# Design review: a minibinder for an alphaproteobacterial cupin

The target was a cupin domain-containing protein from Alphaproteobacteria.

Target sequence: MARTMRRGEARVLDLPGRIATEVASAATGASSSTVRLVEIAPGTTSRGPHLHDGFEEVIHVLEGTGVLRTDGGDHPLAPGDTALVPSGERHQTVNTGDVTLALFCVFPVADIRPGTREFESWDSA

Starting binder: NPLIDEIEEAKKNVKSIAQLRALAEFAEEALKAISKSNDPNRDLYLEEAYDLLDELLSSVAAGN

Predicted structure:
């Protein structure tokens, strides 16, 4: 049965370097998708690089400017841009502007935790 | 994570709403401590702690 969720009803995770509002996931009854609205304040990069093993991530930029940092280099992010991060590719979204970098992040799994690996730095294995 | 493990163990012995509220407050303190850590799994532990806090607060609201 179709359902709607007001943004104010979604769980907010205040995580280092970002705020993640989880608007769809297994916790909201999804079977195959996670959607997070991610907001990154200017001047913070306290989250290190990470990867998603077993699934890709689609990142759509709602507001602000930044880079998608990868082992292969930086990819500019501006409002309206869409990035695809393949499974296993380490990445870090970095706010390079003066306003909040707001991202709409989509994952084709209902729970992203089992496949997510966090790294302390780009030099970590 | 020792803080998460402590919350999970304490939850097994909760017998009152007052104990649930106290444990939820401890979970909030655990979030702060984990946020400041240098553990490479910090963010995953924070997500686990948010799940536990949400579960505890739901139990307080339900009167369990």
């Amino acid at each position: 049965m179709a359902r709607t969720m007001r943004r104010g009803e979604a769980r907010v995770l205040d995580l280092p370097g970002r705020i993640a509002t989880e608007v769809a996931s297994a916790a909201t009854g999804a079977s195959s998708s996670t959607v997070r609205l991610v907001e990154i304040a200017p001047g913070t990069t306290s989250r290190g690089p990470h990867l998603h093993d077993g699934f890709e991530e689609v990142i759509h930029v709602l507001e602000g400017t930044g880079v998608l940092r990868t082992d292969g280099g930086d990819h500019p992010l501006a409002p309206g841009d869409t990035a695809l991060v393949p499974s296993g590719e380490r990445h870090q979204t970095v706010n390079t502007g003066d306003v909040t970098l707001a991202l709409f992040c989509v994952f084709p799994v209902a729970d992203i935790r089992p496949g997510t690996r966090e790294f302390e730095s780009w030099d970590s294995a | 994570n020792p803080l998460i493990d402590e919350i999970e163990e304490a939850k097994k012995n909760v017998k009152s709403i007052a104990q649930l509220r106290a444990l939820a407050e401890f979970a909030e303190e655990a979030l702060k401590a984990i946020s400041k850590s240098n553990d490479p799994n910090r963010d995953l532990y924070l997500e686990e702690a948010y799940d536990l806090l949400d579960e505890l607060l739901s139990s307080v609201a339900a009167g369990n």

All structures and outcomes described here were computed, and none was measured experimentally.

## Helix 3 and the loop before it

Trial 1 combined p.Pro40Leu and p.Asp43Lys in the starting binder, which served as the template, and was predicted to be harmful. The variant could not be placed reliably on the target. Loop residue Pro40 had only grazed target Glu118 and Glu120, whereas Asp43, on helix 3, had formed salt bridges with target Arg18 and Arg47. A lysine may have been repelled by those arginines, although neither substitution was tested alone.

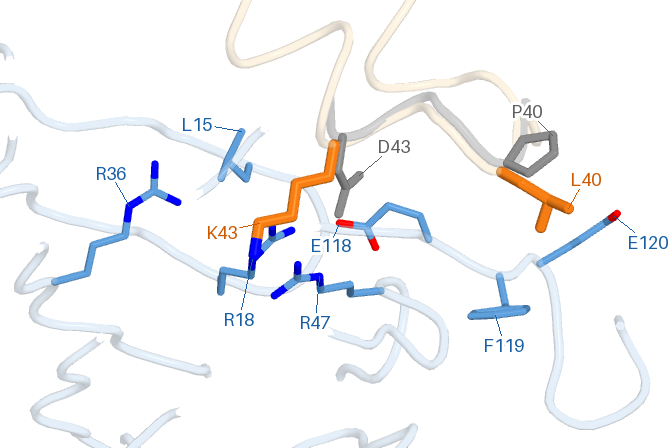
Substitutions p.Pro40Leu and p.Asp43Lys laid onto the template's pose near target Arg18, Arg47 and Glu118, with old side chains gray, new ones orange and target residues blue. These views use one predicted model apiece and draw its polar contacts as dashes; the text counts only contacts that most of the models share.

Trial 2 paired p.Glu47Asp with p.Asp51Gln and was predicted to be harmless, with no real gain. Asp47 kept the glutamate's salt bridge to target Arg36 and added one to target Arg113. Gln51 gave up salt bridges to target Arg11 and Arg113, but lay against both and hydrogen-bonded to the latter. The template stayed as it was.

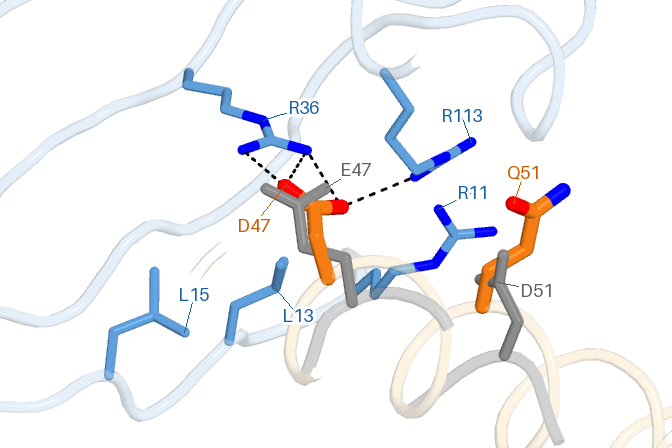
Substitutions p.Glu47Asp and p.Asp51Gln beside target Arg11, Arg36 and Arg113.

In trial 3, p.Asp51Ala was predicted to be harmless and was not kept. Alanine scarcely reached target Arg11 and Arg113, so the aspartate's salt bridges appeared dispensable. Exposed ion pairs often contribute little, because water competes for both partners.

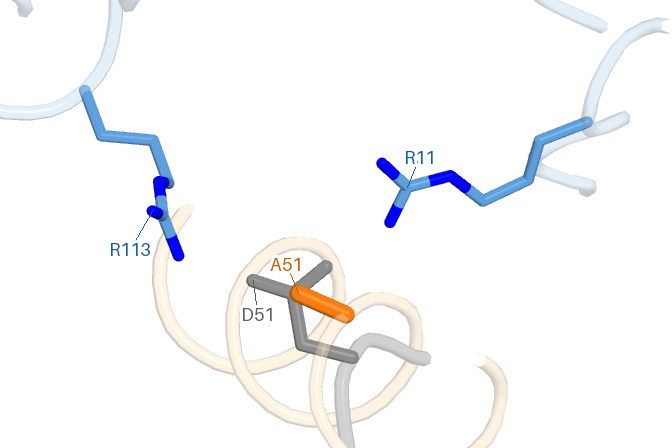
Substitution p.Asp51Ala opposite target Arg11 and Arg113.

The p.Leu44Phe substitution of trial 4 also came out as harmless in the prediction. The ring rested against target Arg113, as leucine had. Binder Asp43 gained contact with target Pro16, while binder Glu47 and Tyr50 lost packing with target Leu13 and Asp14, respectively. The template retained leucine.

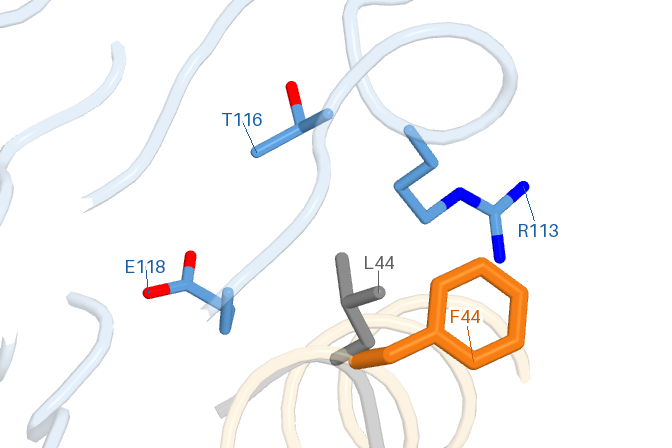
Substitution p.Leu44Phe near target Arg113, Thr116 and Glu118.

Trial 5 introduced p.Pro40Val and p.Glu47Tyr, together predicted to be harmless. Val40 settled against target Glu118, Phe119 and Glu120. Tyr47 lost the salt bridge to target Arg36, but reached target Ile112 and hydrogen-bonded to target Glu22. Gains and losses may have cancelled, and the pair was not adopted.

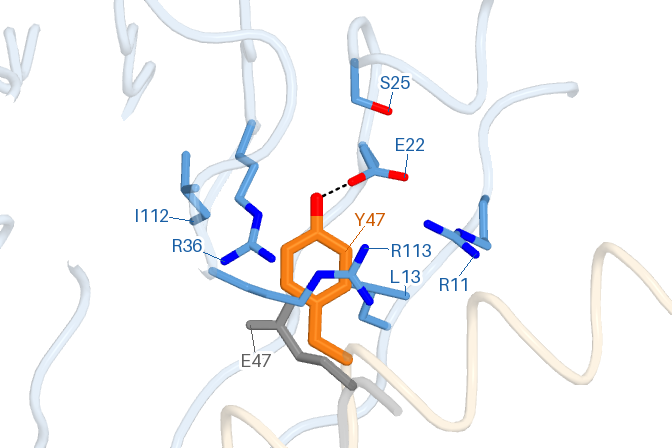
Substitution p.Glu47Tyr among target Leu13, Glu22, Arg36, Ile112 and Arg113.

For trial 6, the combination of p.Arg42Tyr, p.Glu47Gln and p.Glu48Tyr was predicted to be harmful and was dropped. No dependable binding mode emerged. In the template, Arg42 lay against target Pro16 and hydrogen-bonded to the backbone of target Ser46, while Glu48 merely brushed target Arg113. Since position 47 had already tolerated losing its charge, Arg42 was a plausible but unproven source of the trouble.

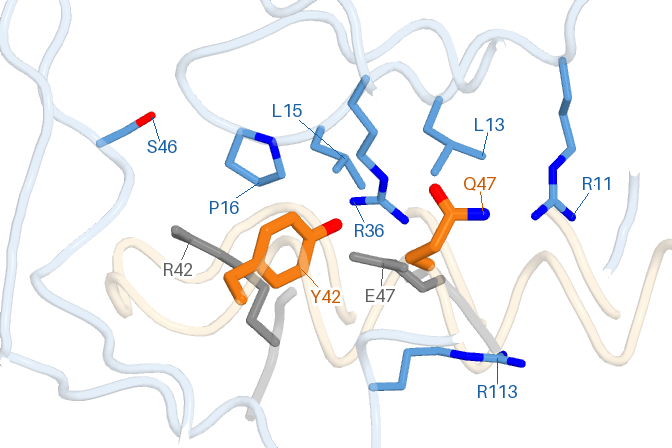
Substitutions p.Arg42Tyr and p.Glu47Gln laid onto the template's pose near target Pro16, Arg36 and Ser46.

## Opposite the target's arginines

Trial 7 brought p.Asp43Tyr, p.Glu47Tyr and p.Asp51Tyr together, a set predicted to be harmless. Tyr43 hydrogen-bonded to the backbone of target Pro16 and Arg47, and both Tyr47 and Tyr51 hydrogen-bonded to target Glu22. All three rings lay against target arginines, and binder Glu48 gained a salt bridge to target Arg113. Tyrosine suits the flat guanidinium group of arginine, which may have offset the lost ion pairs. The template was unchanged.

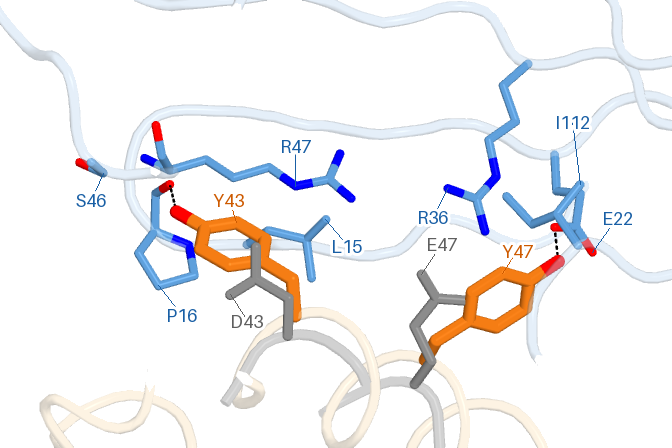
Substitutions p.Asp43Tyr and p.Glu47Tyr with target Pro16, Glu22, Arg36 and Arg47.

The prediction for p.Asp43Glu, in trial 8, was again harmless. The longer acid kept the salt bridge to target Arg18, lost the one to target Arg47 and touched target Pro16, while remaining near the like charge of target Glu118. Exact length seemed unimportant, and aspartate stayed.

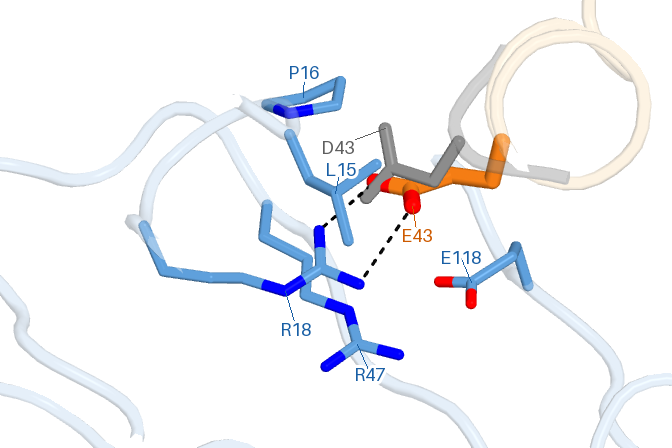
Substitution p.Asp43Glu among target Pro16, Arg18, Arg47 and Glu118.

Trial 9 tested p.Asp54Tyr, which was predicted to be helpful. Asp54, farther along helix 3, had made no lasting contact with the target. Tyrosine lay against target Arg11 and hydrogen-bonded to the backbone of target Val12, and binder Tyr50 gained contact with target Leu15. The longer side chain probably helped by extending the interface along this target strand. The variant became the template.

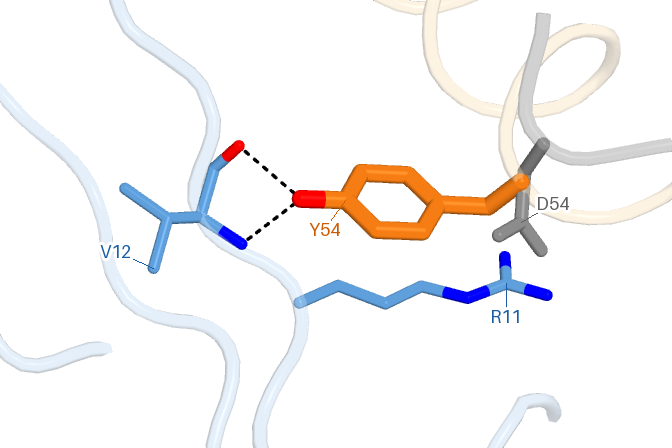
Substitution p.Asp54Tyr beside target Arg11 and Val12.

In trial 10, p.Glu48Asn was predicted to be harmless and was left behind. Asparagine hydrogen-bonded to target Arg113, which glutamate had hardly met. An exposed hydrogen bond at the rim apparently added little.

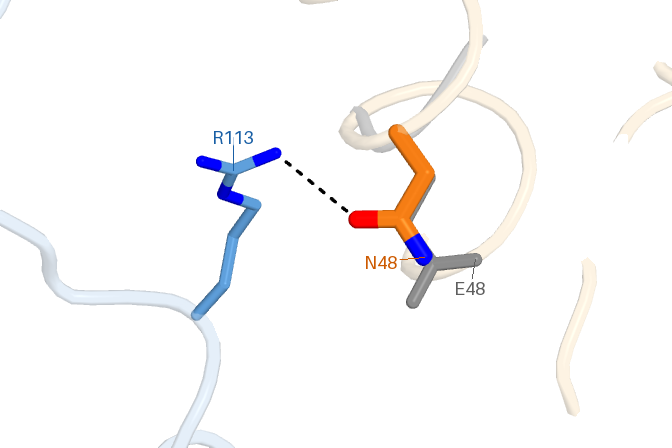
Substitution p.Glu48Asn next to target Arg113.

## Around target Pro16 and Arg11

Trial 11 joined p.Arg42Leu with p.Leu46Phe and was predicted to be very harmful, so the template stood. The model gave no trustworthy arrangement of the complex. Leucine could not supply the side-chain hydrogen bonding of Arg42, and a rigid ring may have fitted poorly where Leu46 had nestled against target Leu15 and Pro16. The two effects could not be separated.

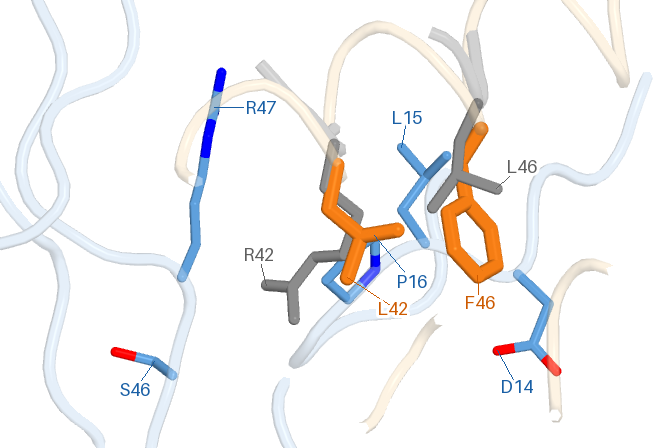
Substitutions p.Arg42Leu and p.Leu46Phe near target Leu15, Pro16 and Ser46.

Together, p.Asp43Ala, p.Tyr54Arg and p.Glu55Lys were predicted to be very harmful in trial 12 and were discarded. The binder's position became uncertain. The set removed the salt bridges of Asp43 and the ring of Tyr54, and put positive charges near target Arg11, which Glu55 had only skimmed. Lost contacts and repulsion could both have contributed.

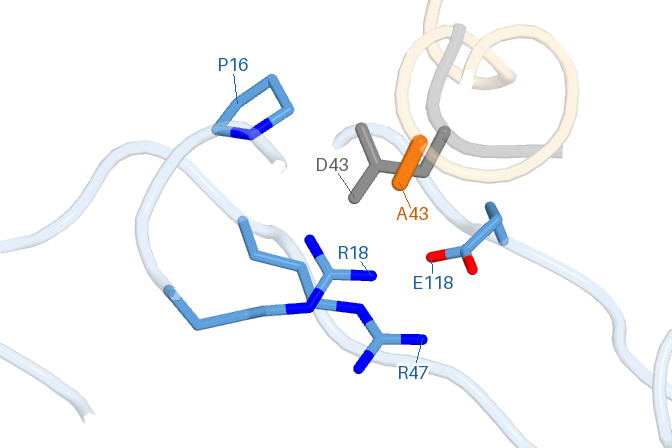
Substitution p.Asp43Ala laid onto the template's pose near target Arg18 and Arg47.

Trial 13 comprised p.Pro40Tyr, p.Arg42Leu and p.Asp43Tyr, with a very harmful predicted result. No credible docking was found, and none was kept. Tyr43 had been accommodated in trial 7, so suspicion fell more on the bulky loop residue facing target Glu118, or on Leu42, which this variant shared with trial 11.

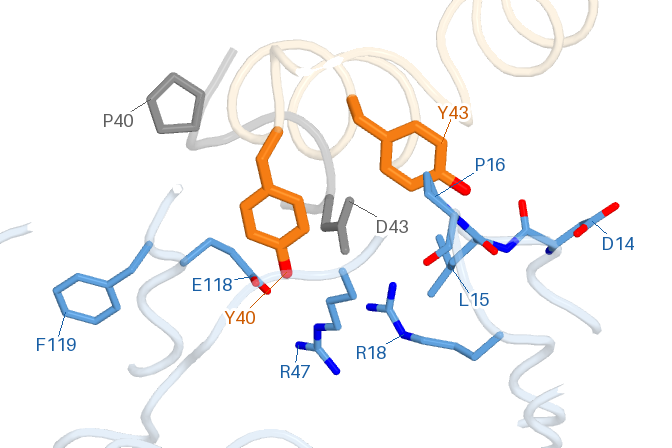
Substitutions p.Pro40Tyr and p.Asp43Tyr laid onto the template's pose near target Arg18, Arg47, Glu118 and Phe119.

On its own, p.Arg42Lys was predicted to be harmless in trial 14. Lysine still lay against target Pro16 but made no hydrogen bond to target Ser46, and binder Asp43 lost its salt bridge to target Arg47. Neither bond therefore seemed essential, and a long, flexible, basic side chain may have been what mattered at position 42. Arginine remained.

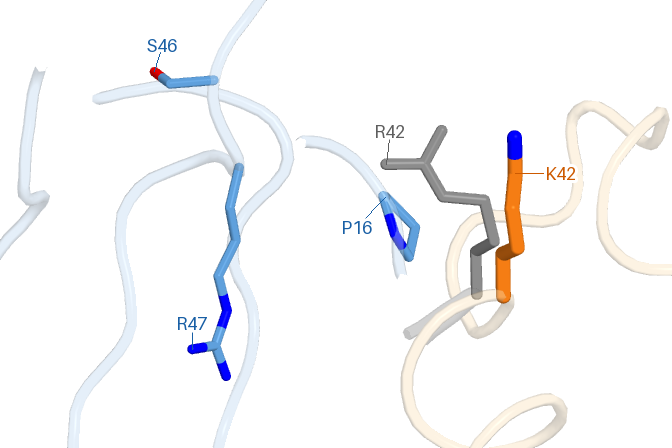
Substitution p.Arg42Lys with target Pro16, Ser46 and Arg47.

## The edges and middle of the interface

Trial 15 combined p.Pro40Val and p.Glu55Asn, and the pair was predicted to be helpful. Val40 again met target Glu118, Phe119 and Glu120, while Asn55 hydrogen-bonded to target Arg11. Binder Arg42 lost its hydrogen bond to target Ser46. Closer contact at both ends of the interface may explain the gain, but valine had brought no net benefit in trial 5, and neither substitution could be credited alone. Both entered the template.

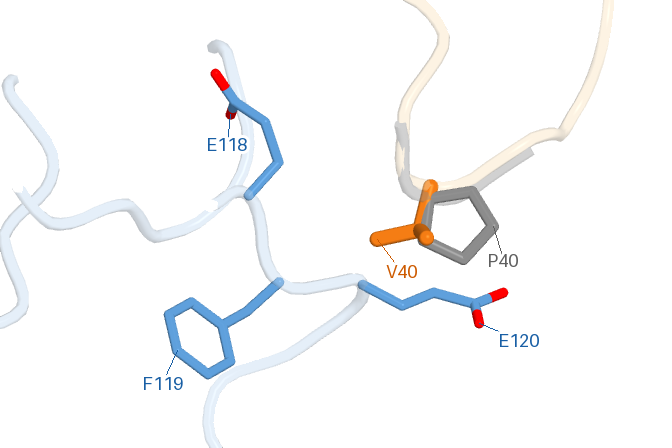
Substitution p.Pro40Val against target Glu118, Phe119 and Glu120.

In trial 16, p.Asn13Lys, p.Leu46Met and p.Ser58Glu were jointly predicted to be helpful, and all were kept. Binder position 13, on helix 1, had no sustained target contact before or after. Met46 preserved the leucine's contacts with target Leu15 and Pro16. Glu58 formed a salt bridge to target Arg11, where serine had made no lasting contact. That bridge was the most visible explanation, though its contribution was not isolated.

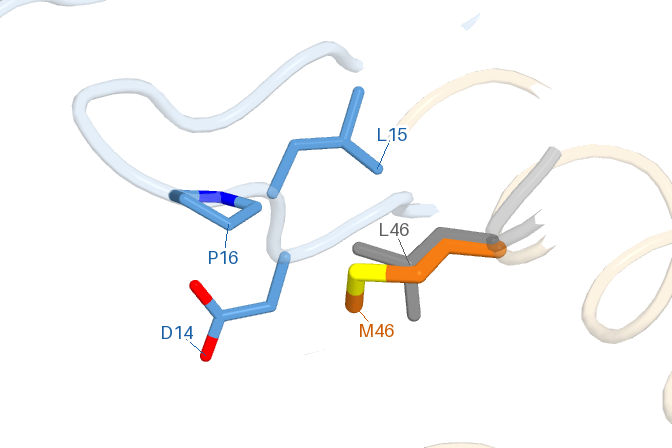
Substitution p.Leu46Met beside target Asp14, Leu15 and Pro16.

## What the target wants from a binder

The best design carried p.Asn13Lys, p.Pro40Val, p.Leu46Met, p.Asp54Tyr, p.Glu55Asn and p.Ser58Glu. It was predicted to be far better than the starting binder, and its interface was modelled with confidence.

Final binder: NPLIDEIEEAKKKVKSIAQLRALAEFAEEALKAISKSNDVNRDLYMEEAYDLLYNLLESVAAGN

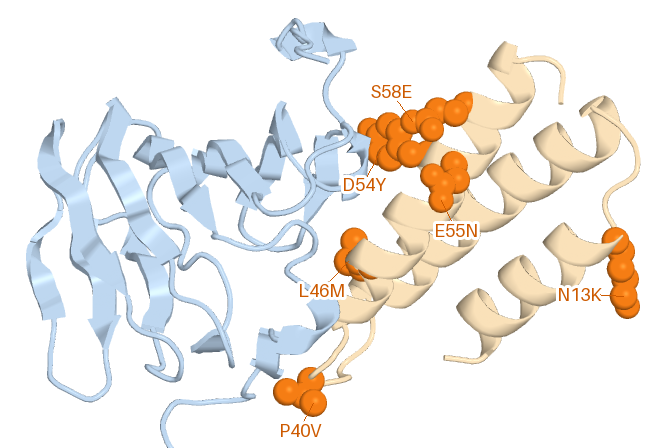
The final complex, with the target pale blue, the binder pale orange and side chains that differ from the start shown as orange spheres.

The predictions favored a helix lying along target residues Arg11 to Pro16. Binder Leu46 or Met46 supplied a flexible hydrophobic side chain for target Leu15 and Pro16. Binder Tyr50 and Tyr54 combined packing with hydrogen bonds to the backbone of target Asp14 and Val12. Tyr50 was never varied, while Tyr54 was the only substitution shown to help on its own.

Around this core, the favored designs offered acidic or hydrogen-bonding partners to the target's arginines: binder Asp43 for Arg18, Glu47 for Arg36, Asp51 for Arg11 and Arg113, and Asn55 and Glu58 for Arg11. Positions 43, 47 and 51 also accepted tyrosine together, and position 51 accepted alanine, while changes at 44 and 48 made little difference. The predictions were most consistent with arginine or lysine at binder position 42, against target Pro16, and a compact residue such as valine at position 40, against target Glu118 to Glu120.

The predictions disfavored variants with positive charge at binder positions 43, 54 or 55, leucine or tyrosine at 40 or 42, phenylalanine at 46, or alanine at 43. Each of these appeared only in combination with other substitutions, so the individual cautions remained inferences.